# Mutations in a minibinder against a helix-turn-helix protein

The target was a helix-turn-helix domain-containing protein from Orbaceae.

Target sequence: MINDESNISRLITMSELQEMTQLCRNTLMSLADKGEFHVYKLGKRRIAFKLEEIEDWLTRCKVKLS

Starting binder sequence: QPYSKEEERRLLREFRKLLRKLSKKELEEMADLIDEIEPGGSPYDVAEKVAKELRKRGFKKAAEVLEEFRKNYPEEAWKIFVQALMQVIVAKQ

Structure prediction before any mutation:
């Protein structure tokens, strides 16, 4: 069987996400609570985000006009 | 990073194969210990210390994965190993 793991998204940290977006933790957590992307818990305290989901969210942001 | 994108993908697959043999609890214990120890050492030092602590806590299979990393892979692959660890934990959720 072809390795189904070829579709696994790279994971990024909260710090990396804050750097990418220039948004604070509370704002990013609120966006995740609204369903824009998911928070993945990796043990007791570590969290991560799927880069693919973040890029999809950012693409949606680029097409929005105020 | 010293690896091409193709070499990185191959290493990710290799590391995921090693890590998928472990339970979610073992993987999460490994990740937690890496977070506690990593600021203070080189990748090989971190791998050794985490493996010793895993053995002390009874997680022998998880310790063996880190010992295999230290024996068979260069230190430069450590970030790829940690990425694979995170990917496997997410996949088991």
């Amino acid at each position: 069987m072809i390795n189904d793991e070829s579709n696994i998204s790279r994971l990024i940290t909260m710090s990396e996400l804050q750097e990418m977006t220039q948004l604070c933790r509370n704002t990013l957590m609120s966006l995740a609570d609204k369903g824009e992307f998911h928070v993945y818990k990796l043990g007791k305290r570590r969290i991560a985000f799927k880069l693919e989901e973040i890029e999809d969210w950012l693409t949606r942001c680029k097409v929005k006009l105020s | 990073q010293p690896y091409s994108k193709e070499e990185e993908r191959r290493l990710l697959r290799e590391f995921r194969k090693l890590l998928r043999k472990l339970s979610k609890k073992e993987l999460e214990e490994m990740a937690d210990l890496i977070d506690e120890i990593e600021p203070g050492g080189s990748p090989y030092d971190v791998a050794e210390k985490v493996a010793k602590e895993l053995r002390k806590r009874g997680f022998k299979k998880a310790a063996e994965v880190l010992e295999e990393f230290r024996k068979n892979y260069p230190e430069e692959a450590w970030k790829i190993f940690v990425q694979a660890l995170m990917q496997v934990i997410v996949a088991k959720q």

All structures and binding outcomes described here came from computational prediction, and none was measured.

## Helices 2 and 5 and the target's loops

The mutant A31V/Q83W outperformed the starting design in silico. On binder helix 2, valine turned a marginal contact into packing against target R46. On helix 5, tryptophan gave up glutamine's contact with target R10 and its hydrogen bond to the backbone of target L11, lying instead against that leucine and target T13. Added nonpolar surface may have outweighed these losses and that of binder E8's salt bridge to target R10. The mutations, whose effects could not be separated, both passed into the incumbent, the best design so far.

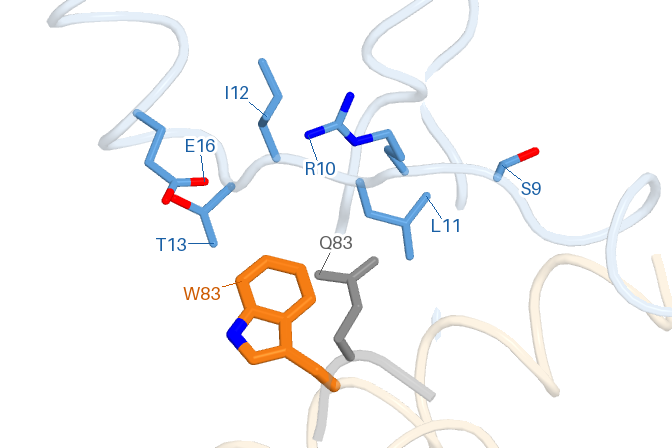
Q83W beside target R10, L11, I12 and T13, with the old side chain gray, the new one orange and target residues blue. Each close-up shows one of several predicted models, with close polar atoms joined by dashes; the text follows the consensus of the predictions, so the two can differ.

R13F/I89V/V90L was a far poorer predicted binder and yielded no reliable complex. In the incumbent, binder R13 paired with target E5, I89 rested on target L42, and V90 on target L11 and Y40. Either the lost charge or the resized hydrophobic side chains could have been responsible.

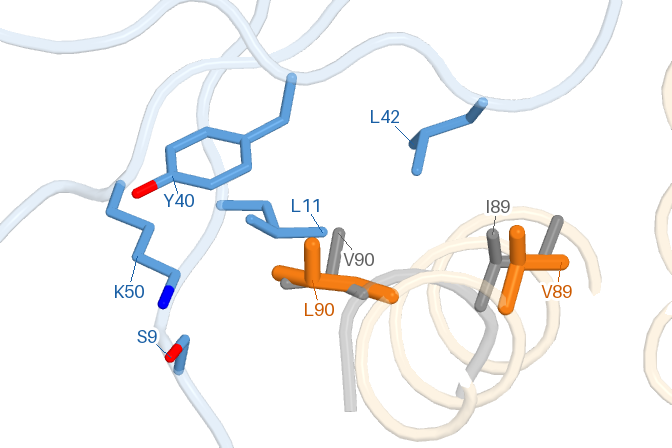
V90L and I89V near target L11, Y40 and L42.

Computed binding went up with Q1P/K24L/V82E, which became the incumbent. Binder positions 1 and 24 made no lasting target contact before or after. At position 82, however, valine had only grazed target R46, whereas glutamate formed a salt bridge with it. This charge pairing was the likeliest source of the gain, although it was not tested alone.

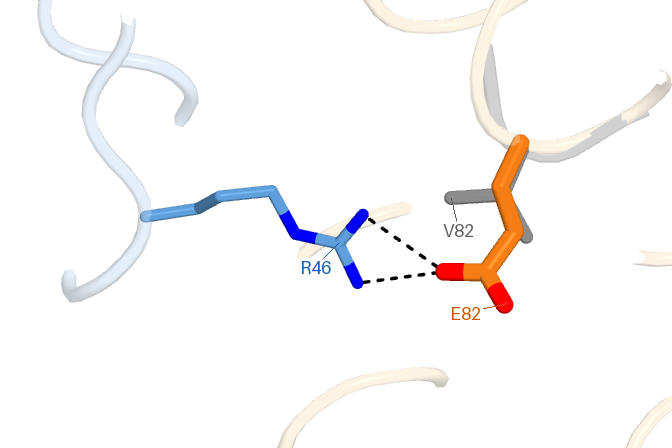
V82E beside target R46.

R20H/M86S was predicted to weaken binding. Histidine lost the salt bridge from binder position 20 to target E5, and binder R16 lost its own. The small, polar serine scarcely reached target L42 and R46, against which methionine had packed. Both mutations thus thinned the interface.

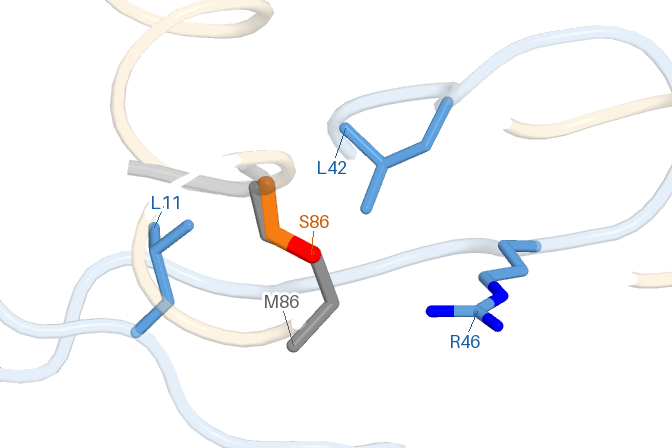
M86S among target L11, L42 and R46.

## Helix 1 and the target's N-terminal region

R16K alone underperformed the incumbent in silico by a wide margin. Arginine had formed a salt bridge with target E5 and packed against target I8; lysine lost the bridge and only brushed the isoleucine. Binder W83 also came away from target L11, I12 and T13. Since the charge was unchanged, the position apparently depended on arginine's reach and broad guanidinium group.

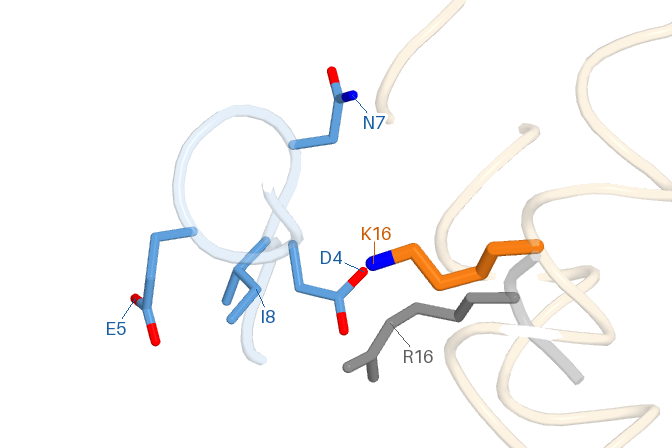
R16K near target E5 and I8.

## The contacts around target R46 and its neighbors

With E82Y/W83F, computed binding fell steeply, and the binder could not be placed with confidence. Tyrosine removed the carboxylate that had paired with target R46, while phenylalanine offered a smaller ring where tryptophan had covered target L11, I12 and T13. Either change may have sufficed.

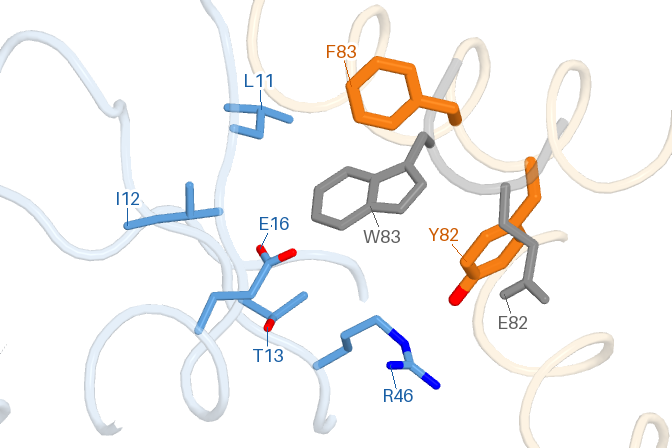
W83F and E82Y with target L11, I12, T13 and R46.

E36Q/M86F was a poorer predicted binder. Neutral glutamine kept only a glancing contact with target R45, where glutamate had made a salt bridge. Phenylalanine still packed on target L42 and R46, but binder E82 lost its bridge to that arginine, perhaps because the rigid ring fitted differently from flexible methionine.

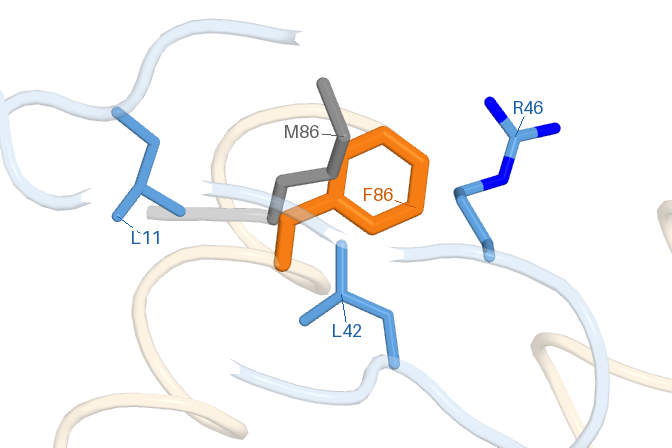
M86F beside target L11, L42 and R46.

R20Q/D32K/Q93V was predicted to weaken binding severely, leaving no trustworthy complex. Each mutation altered a polar contact site: binder R20 had paired with target E5, while D32 and Q93 had hydrogen-bonded to the backbones of target K44 and K41, respectively. The damage could not be apportioned from this mutant.

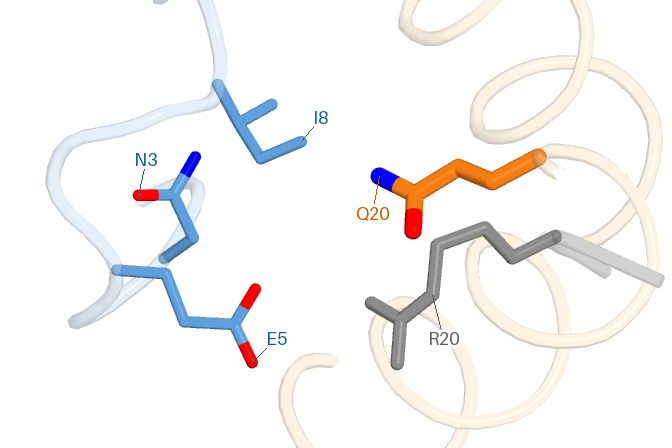
R20Q near target N3, E5 and I8.

E36S/E82R/I89P greatly underperformed in silico, again without a dependable binding mode. It removed the binder's glutamates facing target R45 and R46, and set a like charge opposite the latter. Proline, replacing an isoleucine that packed on target L42, may also have distorted helix 5.

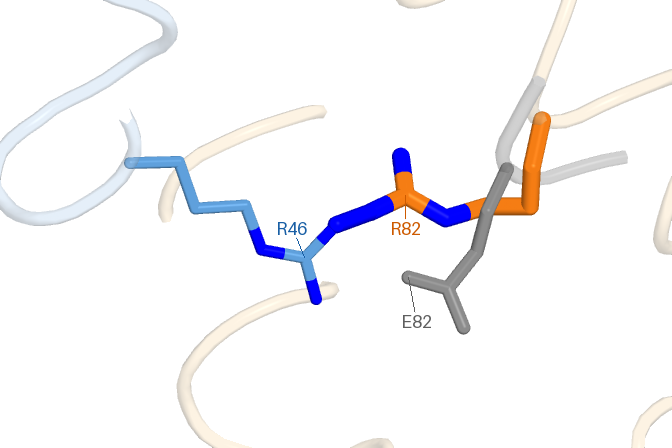
E82R opposite target R46.

## The margins of the interface

Computed binding rose with R9E. Arginine at this helix 1 position had made no persistent target contact, whereas glutamate formed a salt bridge with target R10. The charge reversal presumably supplied a partner that this target residue had lacked since binder E8 lost hold of it. The mutant became the incumbent.

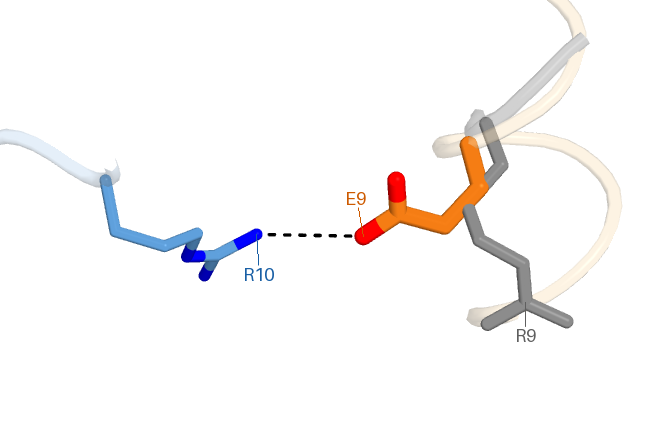
R9E beside target R10.

I37F left computed binding essentially unchanged and was not retained. Neither side chain at this helix 2 position engaged the target consistently, so the aromatic ring probably had nothing to add.

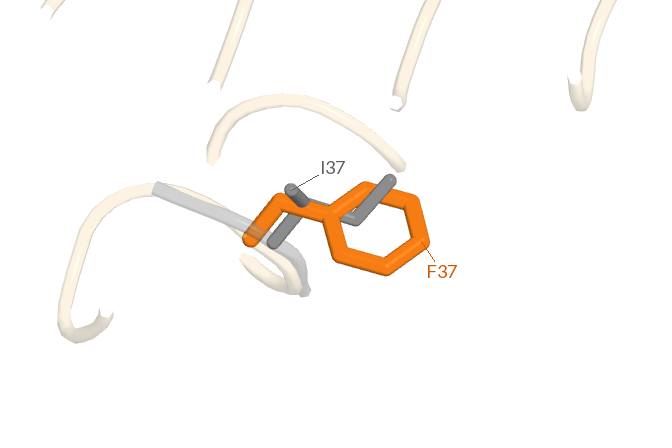
I37F, with no target residue close enough to be drawn.

## Contacts with target I8 and the basic loop

R16Q/A91L underperformed the incumbent in silico. Glutamine stayed against target I8 but lost the salt bridge to target E5. Leucine, near the end of binder helix 5, packed on target N7 and I8 in place of alanine's backbone hydrogen bond to that asparagine. The new packing seemingly did not repay the polar losses, though the contacts did not explain why the decline was milder than with R16K.

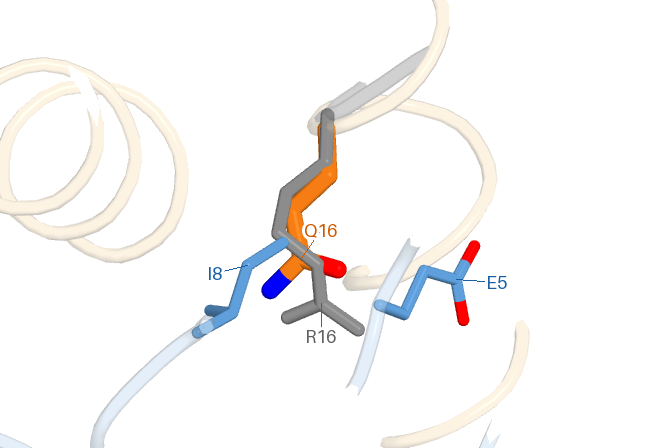
R16Q near target E5 and I8.

E28R/D35E/A91Y was a much poorer predicted binder. Arginine added a hydrogen bond to the backbone of target K41, and tyrosine traded the bond to target N7 for packing on target I8. Glutamate at binder position 35, although still acidic, lost aspartate's salt bridge to target R46, and binder E82 and M86 also released that residue. Disruption around this arginine plausibly outweighed the new contacts.

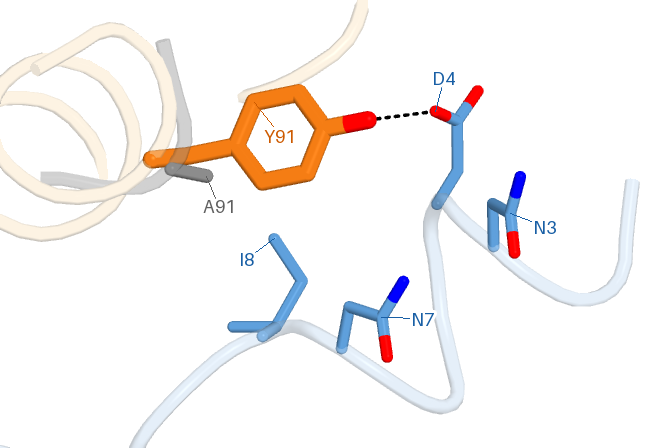
A91Y near target N3, D4, N7 and I8.

Computed binding dropped sharply with R20P/V31R/A91L, for which no convincing complex emerged. Proline removed binder R20's contacts with target D4 and E5 and risked kinking helix 1. Arginine brought bulk and positive charge where valine had packed on target R46. A91L had given a stable pose in its earlier combination, so the other mutations were the stronger suspects.

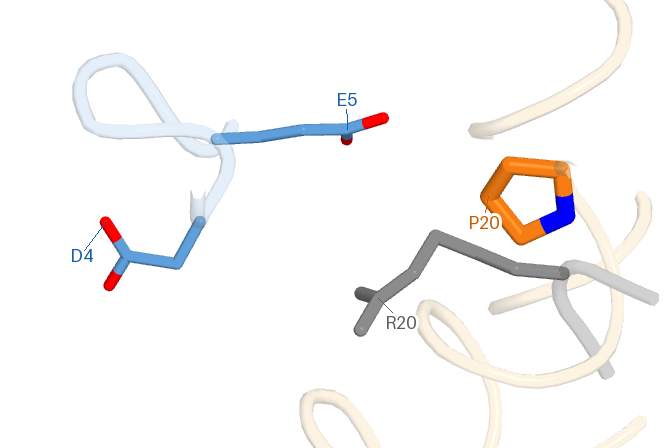
R20P beside target D4 and E5.

D32K by itself was predicted to weaken binding drastically, and the binder's position became uncertain. Aspartate had nestled against target G43 and K44 and hydrogen-bonded to the latter's backbone. Lysine cannot accept such a bond and was probably repelled by this basic loop. The mutation could therefore have accounted for the outcome of R20Q/D32K/Q93V.

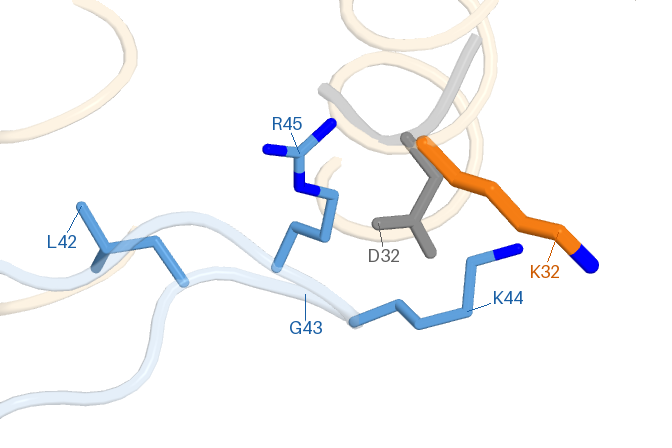
D32K, superimposed on the incumbent's pose, beside target L42, G43, K44 and R45.

## A binder loop and the helix 1 arginines

G41L performed about as well as the incumbent in silico and was not carried forward. This binder loop position had no regular contact with the target as either glycine or leucine, consistent with the neutral result.

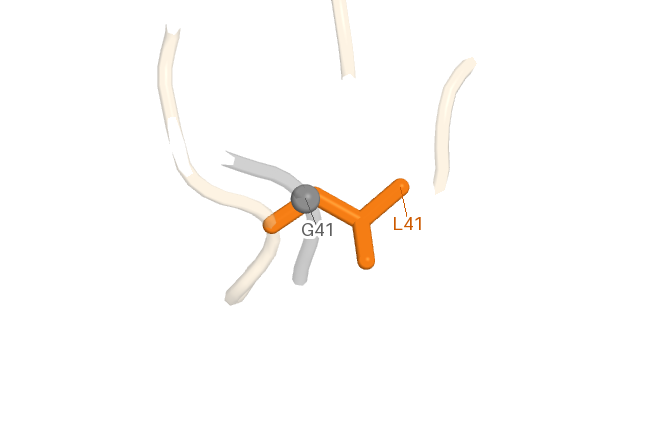
G41L, with no target residue within drawing range.

R13Q/R16I/E82P sent computed binding far down. Glutamine merely exchanged a faint contact with target E5 for one with target I8. Isoleucine kept the packing on target I8 but could not pair with target E5, and proline lost the bridge to target R46. Binder W83 and M86 also shed packing, suggesting that helix 5 had been unsettled.

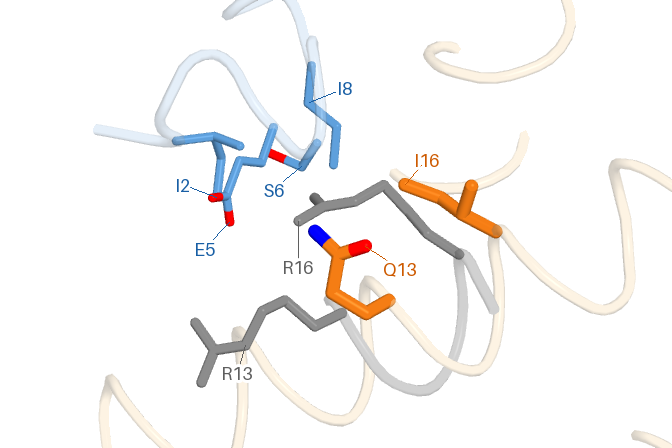
R16I and R13Q near target I2, E5, S6 and I8.

## The interface as a whole

The best design carried Q1P, R9E, K24L, A31V, V82E and Q83W. It was a far better predicted binder than the starting design, with a confidently modelled interface.

Final binder sequence: PPYSKEEEERLLREFRKLLRKLSLKELEEMVDLIDEIEPGGSPYDVAEKVAKELRKRGFKKAAEVLEEFRKNYPEEAWKIFEWALMQVIVAKQ

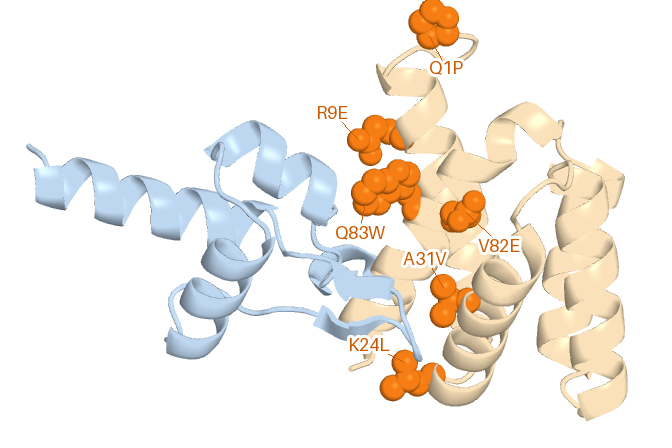
The final complex, with the target pale blue, the binder pale orange and side chains differing from the start shown as orange spheres.

The predictions favored a nonpolar center on binder helix 5: a large aromatic, W83, over target L11, I12 and T13, a flexible M86 between target L11, L42 and R46, and aliphatic I89 and V90 against target L42 and Y40. Binder Q87, A91 and Q93 added hydrogen bonds to target S9, N7 and K41, respectively.

Around this center, they favored complementary charges. Target R46 was met by acidic D35 and E82 and a compact V31 from the binder, target R10 by binder E9, and the backbone of target K44 by binder D32. Target E5 was paired with arginines at binder positions 16 and 20.

The clearest mutations to avoid, each damaging to computed binding on its own, were lysine at binder positions 16 and 32. On the weaker evidence of combined mutants, the predictions also disfavored prolines in the contacting helices, positive charge facing target R46, and loss of the acids around it. Added hydrophobic bulk at binder positions 37 and 41, away from the target, brought no predicted benefit.